Designing an antibody against a DUF4258 protein

A tyrosine on a loop near the target's N terminus offers an aromatic ring in a site otherwise dominated by charged side chains. The target is a DUF4258 domain-containing protein from Methanomicrobia, possibly one domain of it, and the binder is an antibody Fv. No binder here was made or tested, so all structures and outcomes are computed.

Target: MVMIEYYKHAEDQIKERMIRKEEVEMTIKNPIEVVNGRDDRKIAHKVFDDKVLRVIYEKEDDKIIVVSAYRTNPRRYSRR

Starting design: VH: EVQLVESGGGLVQPGGSLRLSCAASGFTFSNKNYSWVRQAPGKGLEWVSLIRRSGSTNYADSVKGRFIISRDNSKNTLYLQMNSLRAEDTAVYYCARMGFSHSMSVWGQGTTVTVSS VL: DIQLTQSPSFLSASVGDRVTITCRASQGEDTYDAWYQQKPGKAPKLLIYGTNIPKSGVPSRFSGSGSGTEFKLTISSLQPEDFATYYCQQYSMSRTFTFGQGTRLEIK

The two are predicted to dock like this:
Amino acid sequence: MVMIEYYKHAEDQIKERMIRKEEVEMTIKNPIEVVNGRDDRKIAHKVFDDKVLRVIYEKEDDKIIVVSAYRTNPRRYSRR
Amino acid sequence: EVQLVESGGGLVQPGGSLRLSCAASGFTFSNKNYSWVRQAPGKGLEWVSLIRRSGSTNYADSVKGRFIISRDNSKNTLYLQMNSLRAEDTAVYYCARMGFSHSMSVWGQGTTVTVSS
Amino acid sequence: DIQLTQSPSFLSASVGDRVTITCRASQGEDTYDAWYQQKPGKAPKLLIYGTNIPKSGVPSRFSGSGSGTEFKLTISSLQPEDFATYYCQQYSMSRTFTFGQGTRLEIK
């Protein structure tokens, strides 16, 4: 089982942005896409209703620490 | 047991060259990032260089153009080629495995480089 | 580039004291702070990463805090084995790493 933890900043962002931890964890576990971010970070995407949840995290072995999360416009990630 | 072991230090004249090695064991070498960090006698820690699992690298300004970090995943070994050595390069050199948040989670014991005129 | 200045550079304290070491960055980059302990003749050991997350096996008396340009390492009840030199470290958006100049902690 992958352990998912949160940096304090990420917890504050999730609360401020009205993002549920369940949505963050669903995005990490079953993303529509995972891309590489800056500085060896991973970025997972998942669609919820009319928005894309974008989760930035660091991964080492069985541990994941969430760096940030925010919603964005699905047009950027639409596939034809 | 997770372990990093440096070797290749020694006494060298200014303008000379040395190659340091860092042998890794107890973990998967190829999927980690690594740094070299040095410490001059009686002084603090100074970061030298980073190599990522992708092979991309970064260097401190003080060594850029003179030092070359590299890795050989088939030998589980990290290298630092040091050229055009100067007296101020005299230090204990540590290799470190990078961890979360750009921290240095595992360190070797260090190898001593002395550049003496 | 970022410069990290630790204060104090030297600290003498008694067993049982609460000790705080401050790391101040010359500019804030929304980066994390890490703390290392180094005893004479030994390699550094990571204590705290991600500003406030203790590495596995680090005693609970060690804690980290801070944001922006000011970060702190606190030892809540100093023990004899805690005398050492402590370093803070950050990673810059220029993809370079910086250590503070160190804080030498001595037990009275």

Numbering is sequential along each chain. Antibody residues are marked VH or VL, and unmarked residues belong to the target. At the start, that tyrosine, Tyr7, lies against VL Tyr32, VL Ile53 and VH Ser101. VH Phe100 rests on a neighbouring patch around Ile65, while both chains reach the loop bearing Asp39 and Asp40. Each variant is made from the working design, the best so far, and compared with it.

With arginine in place of VL Tyr32, in CDR-L1, predicted affinity falls sharply. The tyrosine packs against Tyr7, whereas the variant has no reliable placement on the target. A flexible, charged side chain is probably a poor replacement for a ring here, and the substitution is dropped.

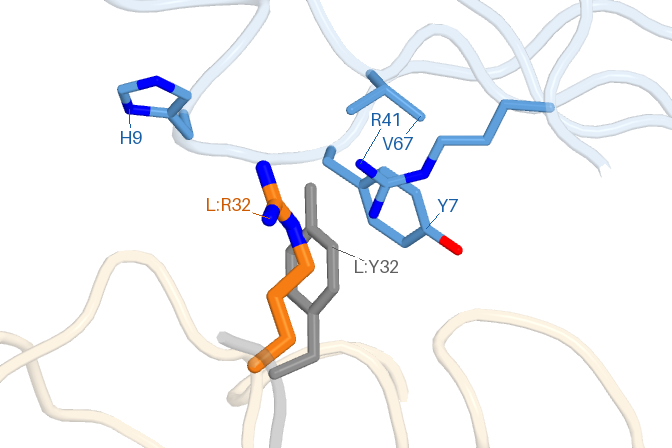
Arginine in place of VL Tyr32 near Tyr7, His9, Arg41 and Val67, with the old side chain gray, the new one orange and target residues blue. Here and below, any dashes link polar atoms that lie close in one sampled model; some don't hold up in repeat predictions, and the text doesn't count them.

Tyrosine in place of VL Arg95, in CDR-L3, is predicted to be damaging. The arginine forms a salt bridge with Asp39, despite lying near the like charge of Arg38. The variant's binding mode is uncertain, but losing that bridge plausibly costs more than relieving the repulsion gains. The working design stays.

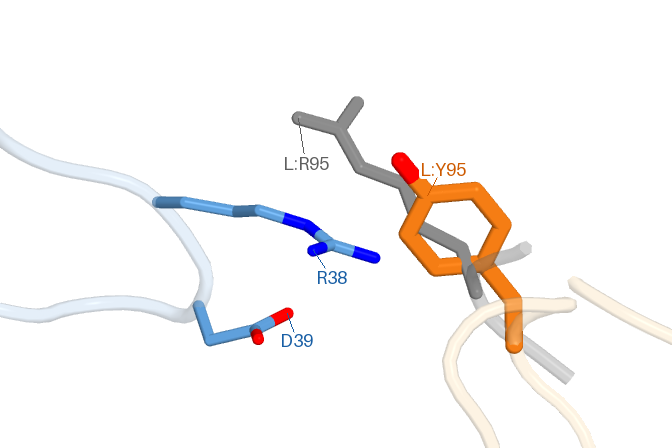
Tyrosine in place of VL Arg95, beside Arg38 and Asp39.

The next variant has asparagine in place of VH Arg97, valine in place of VL Tyr32 and proline in place of VL Met93. Computed binding goes far down. The original residues supply, respectively, a salt bridge to Glu60, packing on Tyr7 and a backbone hydrogen bond to Arg38. No dependable complex emerges and no single substitution can be blamed, so all are discarded.

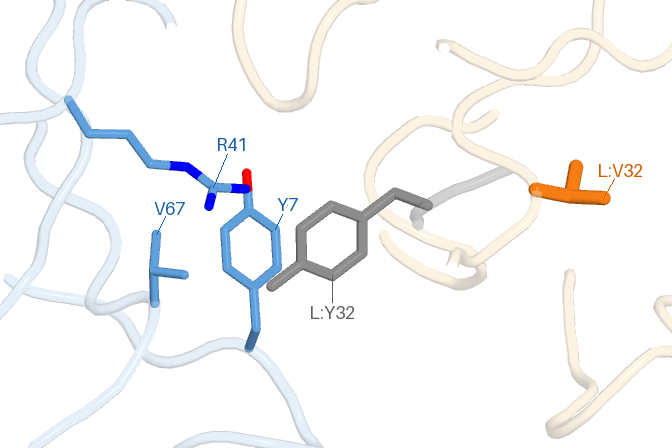
Valine in place of VL Tyr32, overlaid on the earlier pose, with Tyr7, Arg41 and Val67.

Lysine in place of VH Arg52, lysine in place of VH Gly99 and glutamate in place of VH His102 are together expected to reduce affinity greatly. VH Arg52 and VH Gly99 only graze Asp40 and Glu60, while the histidine packs on Asp39. Glutamate could repel that aspartate, although with several changes and no trustworthy structure this is conjecture. None is kept.

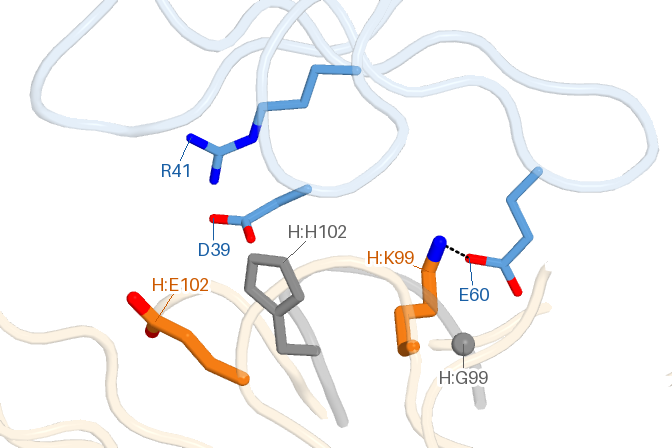
Glutamate in place of VH His102 and lysine in place of VH Gly99, with Asp39, Arg41 and Glu60.

With lysine in place of VL Gly50, in CDR-L2, predicted binding is much reduced. The glycine lies at the edge of Tyr7, and the variant cannot be positioned with confidence. There may be no room for a long side chain here, and glycine stays.

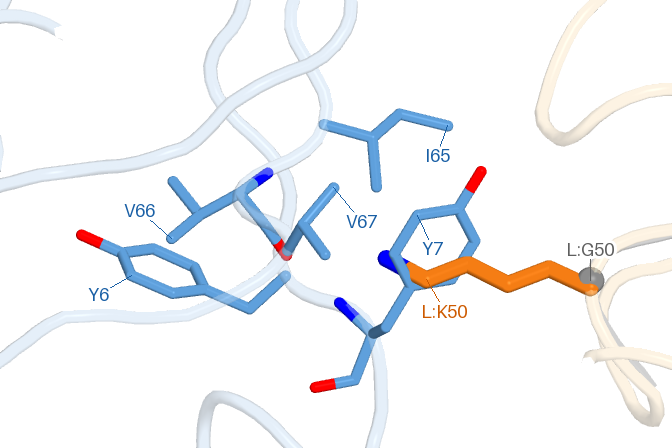
Lysine in place of VL Gly50, overlaid on the earlier pose, with Tyr6, Tyr7, Ile65, Val66 and Val67.

Tryptophan in place of VH His102, together with aspartate in place of VL Met93, is predicted to be advantageous. The tryptophan, in CDR-H3, packs on Asp39 as the histidine did, while the aspartate gives up the backbone bond to Arg38 and only brushes Asp39. Elsewhere, VH Arg53 gains a salt bridge to Asp40, and VL Tyr49 and VL Ile53 settle against Ile65. VH Lys32 loses its bridge to Asp61, and VL Tyr91 its hold on Asp39. The larger ring may help, but credit cannot be divided. Both substitutions enter the working design.

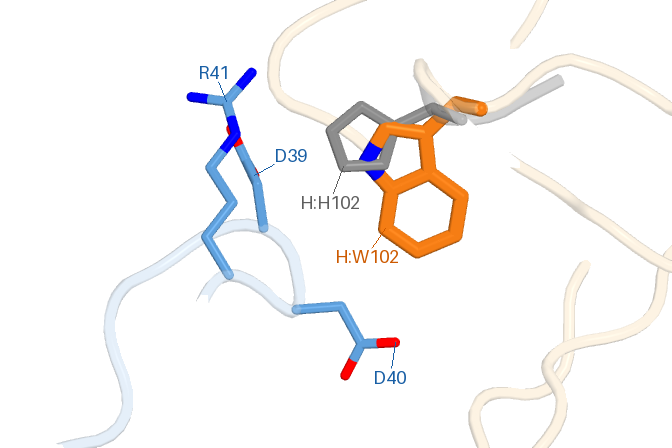
Tryptophan in place of VH His102, beside Asp39, Asp40 and Arg41.

Predicted affinity rises with arginine in place of VL Ile53, in CDR-L2. The isoleucine offers only packing, on Tyr7 and Ile65. Arginine still lies along Tyr7, but adds a salt bridge to Glu5 and a hydrogen bond to the Tyr6 backbone, which apparently outweigh its closeness to the positive Lys63. VH Lys32 also regains Asp61, and VH Trp102 bonds to the Asp39 backbone and packs on Asp40, though VL Tyr49 slips off Ile65. The arginine is carried forward.

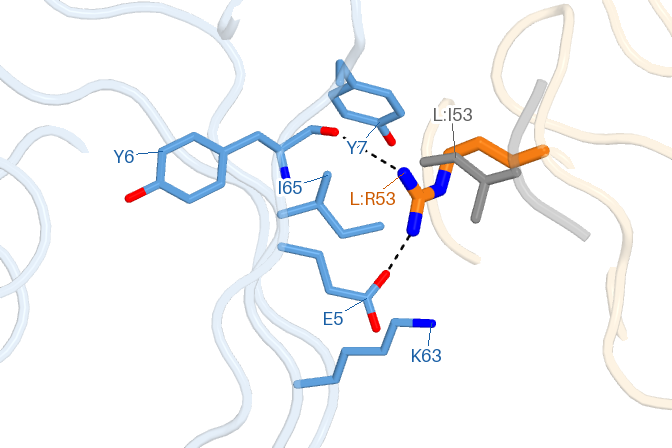
Arginine in place of VL Ile53, among Glu5, Tyr6, Tyr7, Lys63 and Ile65.

Isoleucine in place of VH Met98, in CDR-H3, is expected to enhance affinity. Both residues make only marginal contact with Glu60, so the interface does not explain the gain. The isoleucine joins the working design.

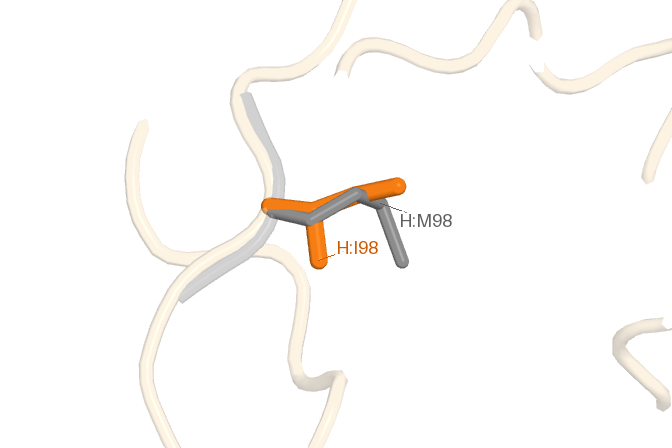
Isoleucine in place of VH Met98, with no target residue close enough to be drawn.

Another variant combines phenylalanine in place of VL Tyr32, lysine in place of VL Tyr91 and tyrosine in place of VL Arg95. Computed binding goes up. Phenylalanine preserves the packing on Tyr7. Lysine turns a glancing contact with Asp39 into a salt bridge, and the new tyrosine packs on Asp39 and hydrogen-bonds to its side chain and backbone. VH Arg52 gains a bridge to Asp40, while VL Tyr49 loses a bond to Lys63 and VL Arg53 some packing on Ile65.

Tyrosine at VL position 95 was predicted to be damaging earlier, so context seems to matter. By this stage the arginine it replaces has no steady contact to lose, and VL Lys91 may take over as the positive partner of Asp39. All three substitutions are kept.

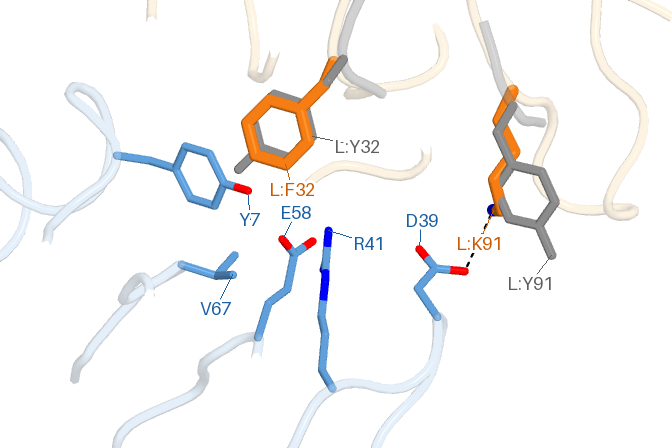
Phenylalanine in place of VL Tyr32 and lysine in place of VL Tyr91, with Tyr7, Asp39, Arg41, Glu58 and Val67.

With aspartate in place of VH Ser101 and valine in place of VL Arg53, predicted affinity falls steeply. The serine packs on Tyr7 and makes backbone hydrogen bonds with Tyr7 and Glu58. Aspartate might repel Glu58, and valine cannot reproduce the arginine's bridge to Glu5. Either could be responsible, as the variant's structure is uncertain, and neither is adopted.

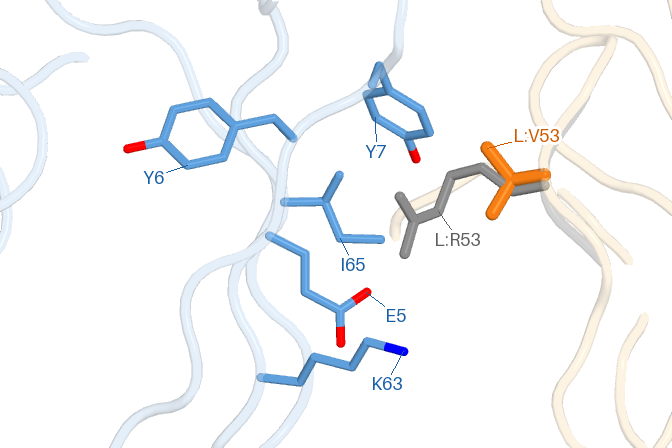
Valine in place of VL Arg53, overlaid on the earlier pose, with Glu5, Tyr6, Tyr7, Lys63 and Ile65.

Arginine in place of VL Tyr49, a framework residue, is predicted to be severely damaging. In the working design the tyrosine again packs on Ile65, while the variant finds no convincing fit. Putting a positive charge against a hydrophobic side chain, near Lys63, is a likely cause. The tyrosine stays.

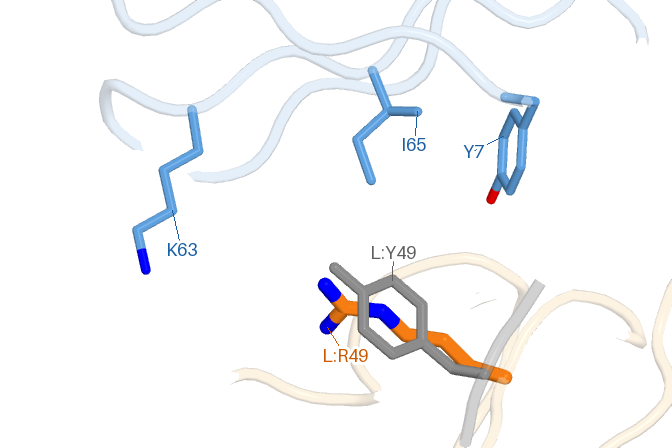
Arginine in place of VL Tyr49, near Tyr7, Lys63 and Ile65.

Isoleucine in place of VH Phe100 comes paired with tyrosine in place of VH Ser101, and computed binding goes down heavily. The phenylalanine spreads across Glu58, Lys59, Glu60, Lys63 and Ile65, since even charged side chains offer nonpolar stems to pack on. Isoleucine may cover this patch poorly, or tyrosine may crowd the serine's space beside Tyr7. No reliable model separates these possibilities, and both substitutions are dropped.

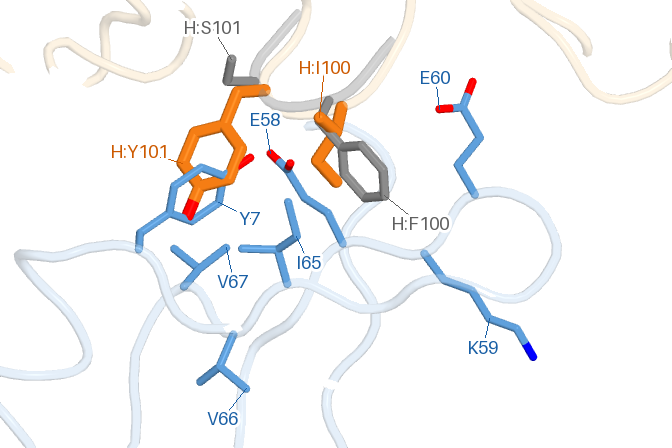
Isoleucine in place of VH Phe100 and tyrosine in place of VH Ser101, overlaid on the earlier pose, with Tyr7, Glu58, Lys59, Glu60 and Ile65.

With lysine in place of VH Arg53, glycine in place of VH Ser101 and threonine in place of VL Asn52, predicted binding is essentially unchanged. The lysine loses the bridge to Asp40 but also escapes the like charge of Lys42. Glycine keeps the backbone bonds to Tyr7 and Glu58 without the serine's packing, and threonine firms up a faint contact with Lys8. VL Tyr49 and VL Arg53 gain packing on Tyr7 and Ile65, respectively. Gains and losses may cancel, and the working design stands.

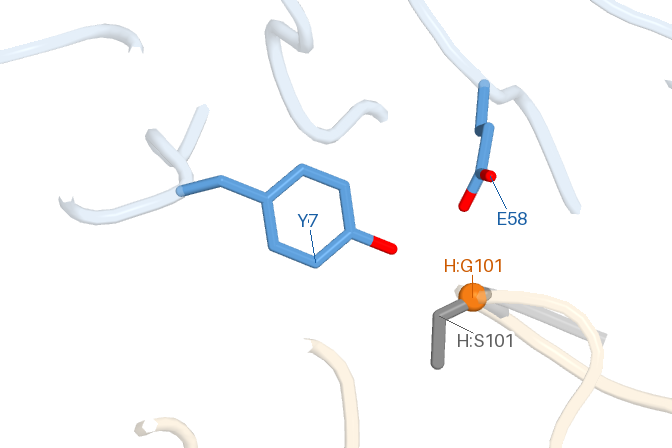
Glycine in place of VH Ser101, beside Tyr7 and Glu58.

Threonine in place of VH Ser101 is expected to reduce affinity. The antibody shifts, and the backbone bonds to Tyr7 and Glu58 give way to light contact with Glu5 and Ile65. VH Phe100 picks up Met3, Glu5 and Ile64, while VH Asn33 and VH Arg52 lose Asp40. Even one added methyl group seems too much for this spot, so serine remains.

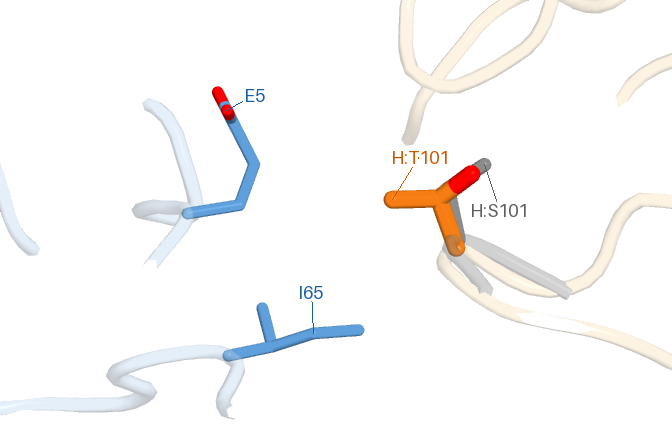
Threonine in place of VH Ser101, with the old binder overlaid on the new pose, near Glu5 and Ile65.

Proline in place of VH Arg52, with glycine in place of VL Asp93, is predicted to be tolerated, with no clear gain. A salt bridge to Asp40 and a slight contact with Arg38 disappear, while VL Arg53 gains packing on Ile65. The bridge may be dispensable because Asp40 has other partners. The working design is retained.

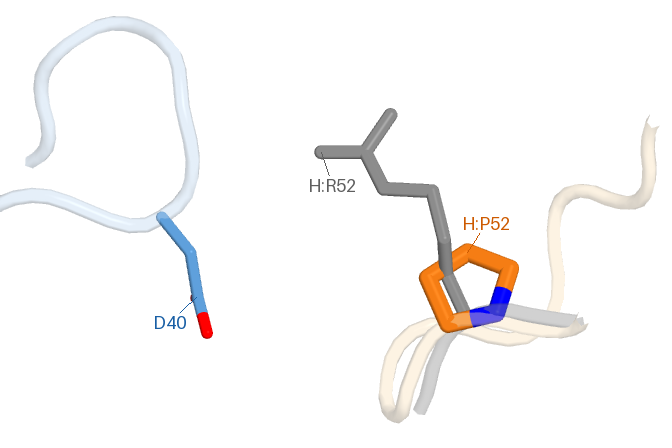
Proline in place of VH Arg52, beside Asp40.

The best design overall therefore carries VH Ile98 and VH Trp102, along with VL Phe32, VL Arg53, VL Lys91, VL Asp93 and VL Tyr95. Its predicted binding is greatly improved over the start, and its interface is modelled with confidence.

Final design: VH: EVQLVESGGGLVQPGGSLRLSCAASGFTFSNKNYSWVRQAPGKGLEWVSLIRRSGSTNYADSVKGRFIISRDNSKNTLYLQMNSLRAEDTAVYYCARIGFSWSMSVWGQGTTVTVSS VL: DIQLTQSPSFLSASVGDRVTITCRASQGEDTFDAWYQQKPGKAPKLLIYGTNRPKSGVPSRFSGSGSGTEFKLTISSLQPEDFATYYCQQKSDSYTFTFGQGTRLEIK

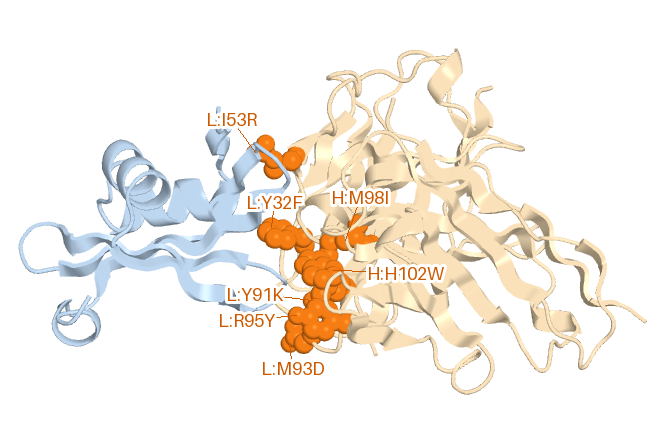
The whole final complex, with the target pale blue, the binder pale orange and side chains that differ from the start as orange spheres.

For this target, the predictions favor aromatic cover for Tyr7 and the Ile65 patch, supplied by VL Phe32, VL Tyr49 and VH Phe100. They also favor a long positive side chain at VL position 53, lying along Tyr7 and reaching Glu5. Asp39 appears best served by a positive partner with hydrogen-bonding rings around it, here VL Lys91, VL Tyr95 and VH Trp102. VH Lys32 pairs with Asp61, and VH Asn33, VH Arg52 and VH Arg53 attend to Asp40, although either arginine can be replaced in the combinations tried.

The predictions also favor a very small residue at VH position 101, preserving the backbone bonds to Tyr7 and Glu58, and glycine at VL position 50. They argue against arginine at VL positions 32 and 49, and against removing a positive partner of Asp39 without supplying another. Positive charge seems to help where it meets a carboxylate, and to hurt where it displaces a ring or crowds Tyr7.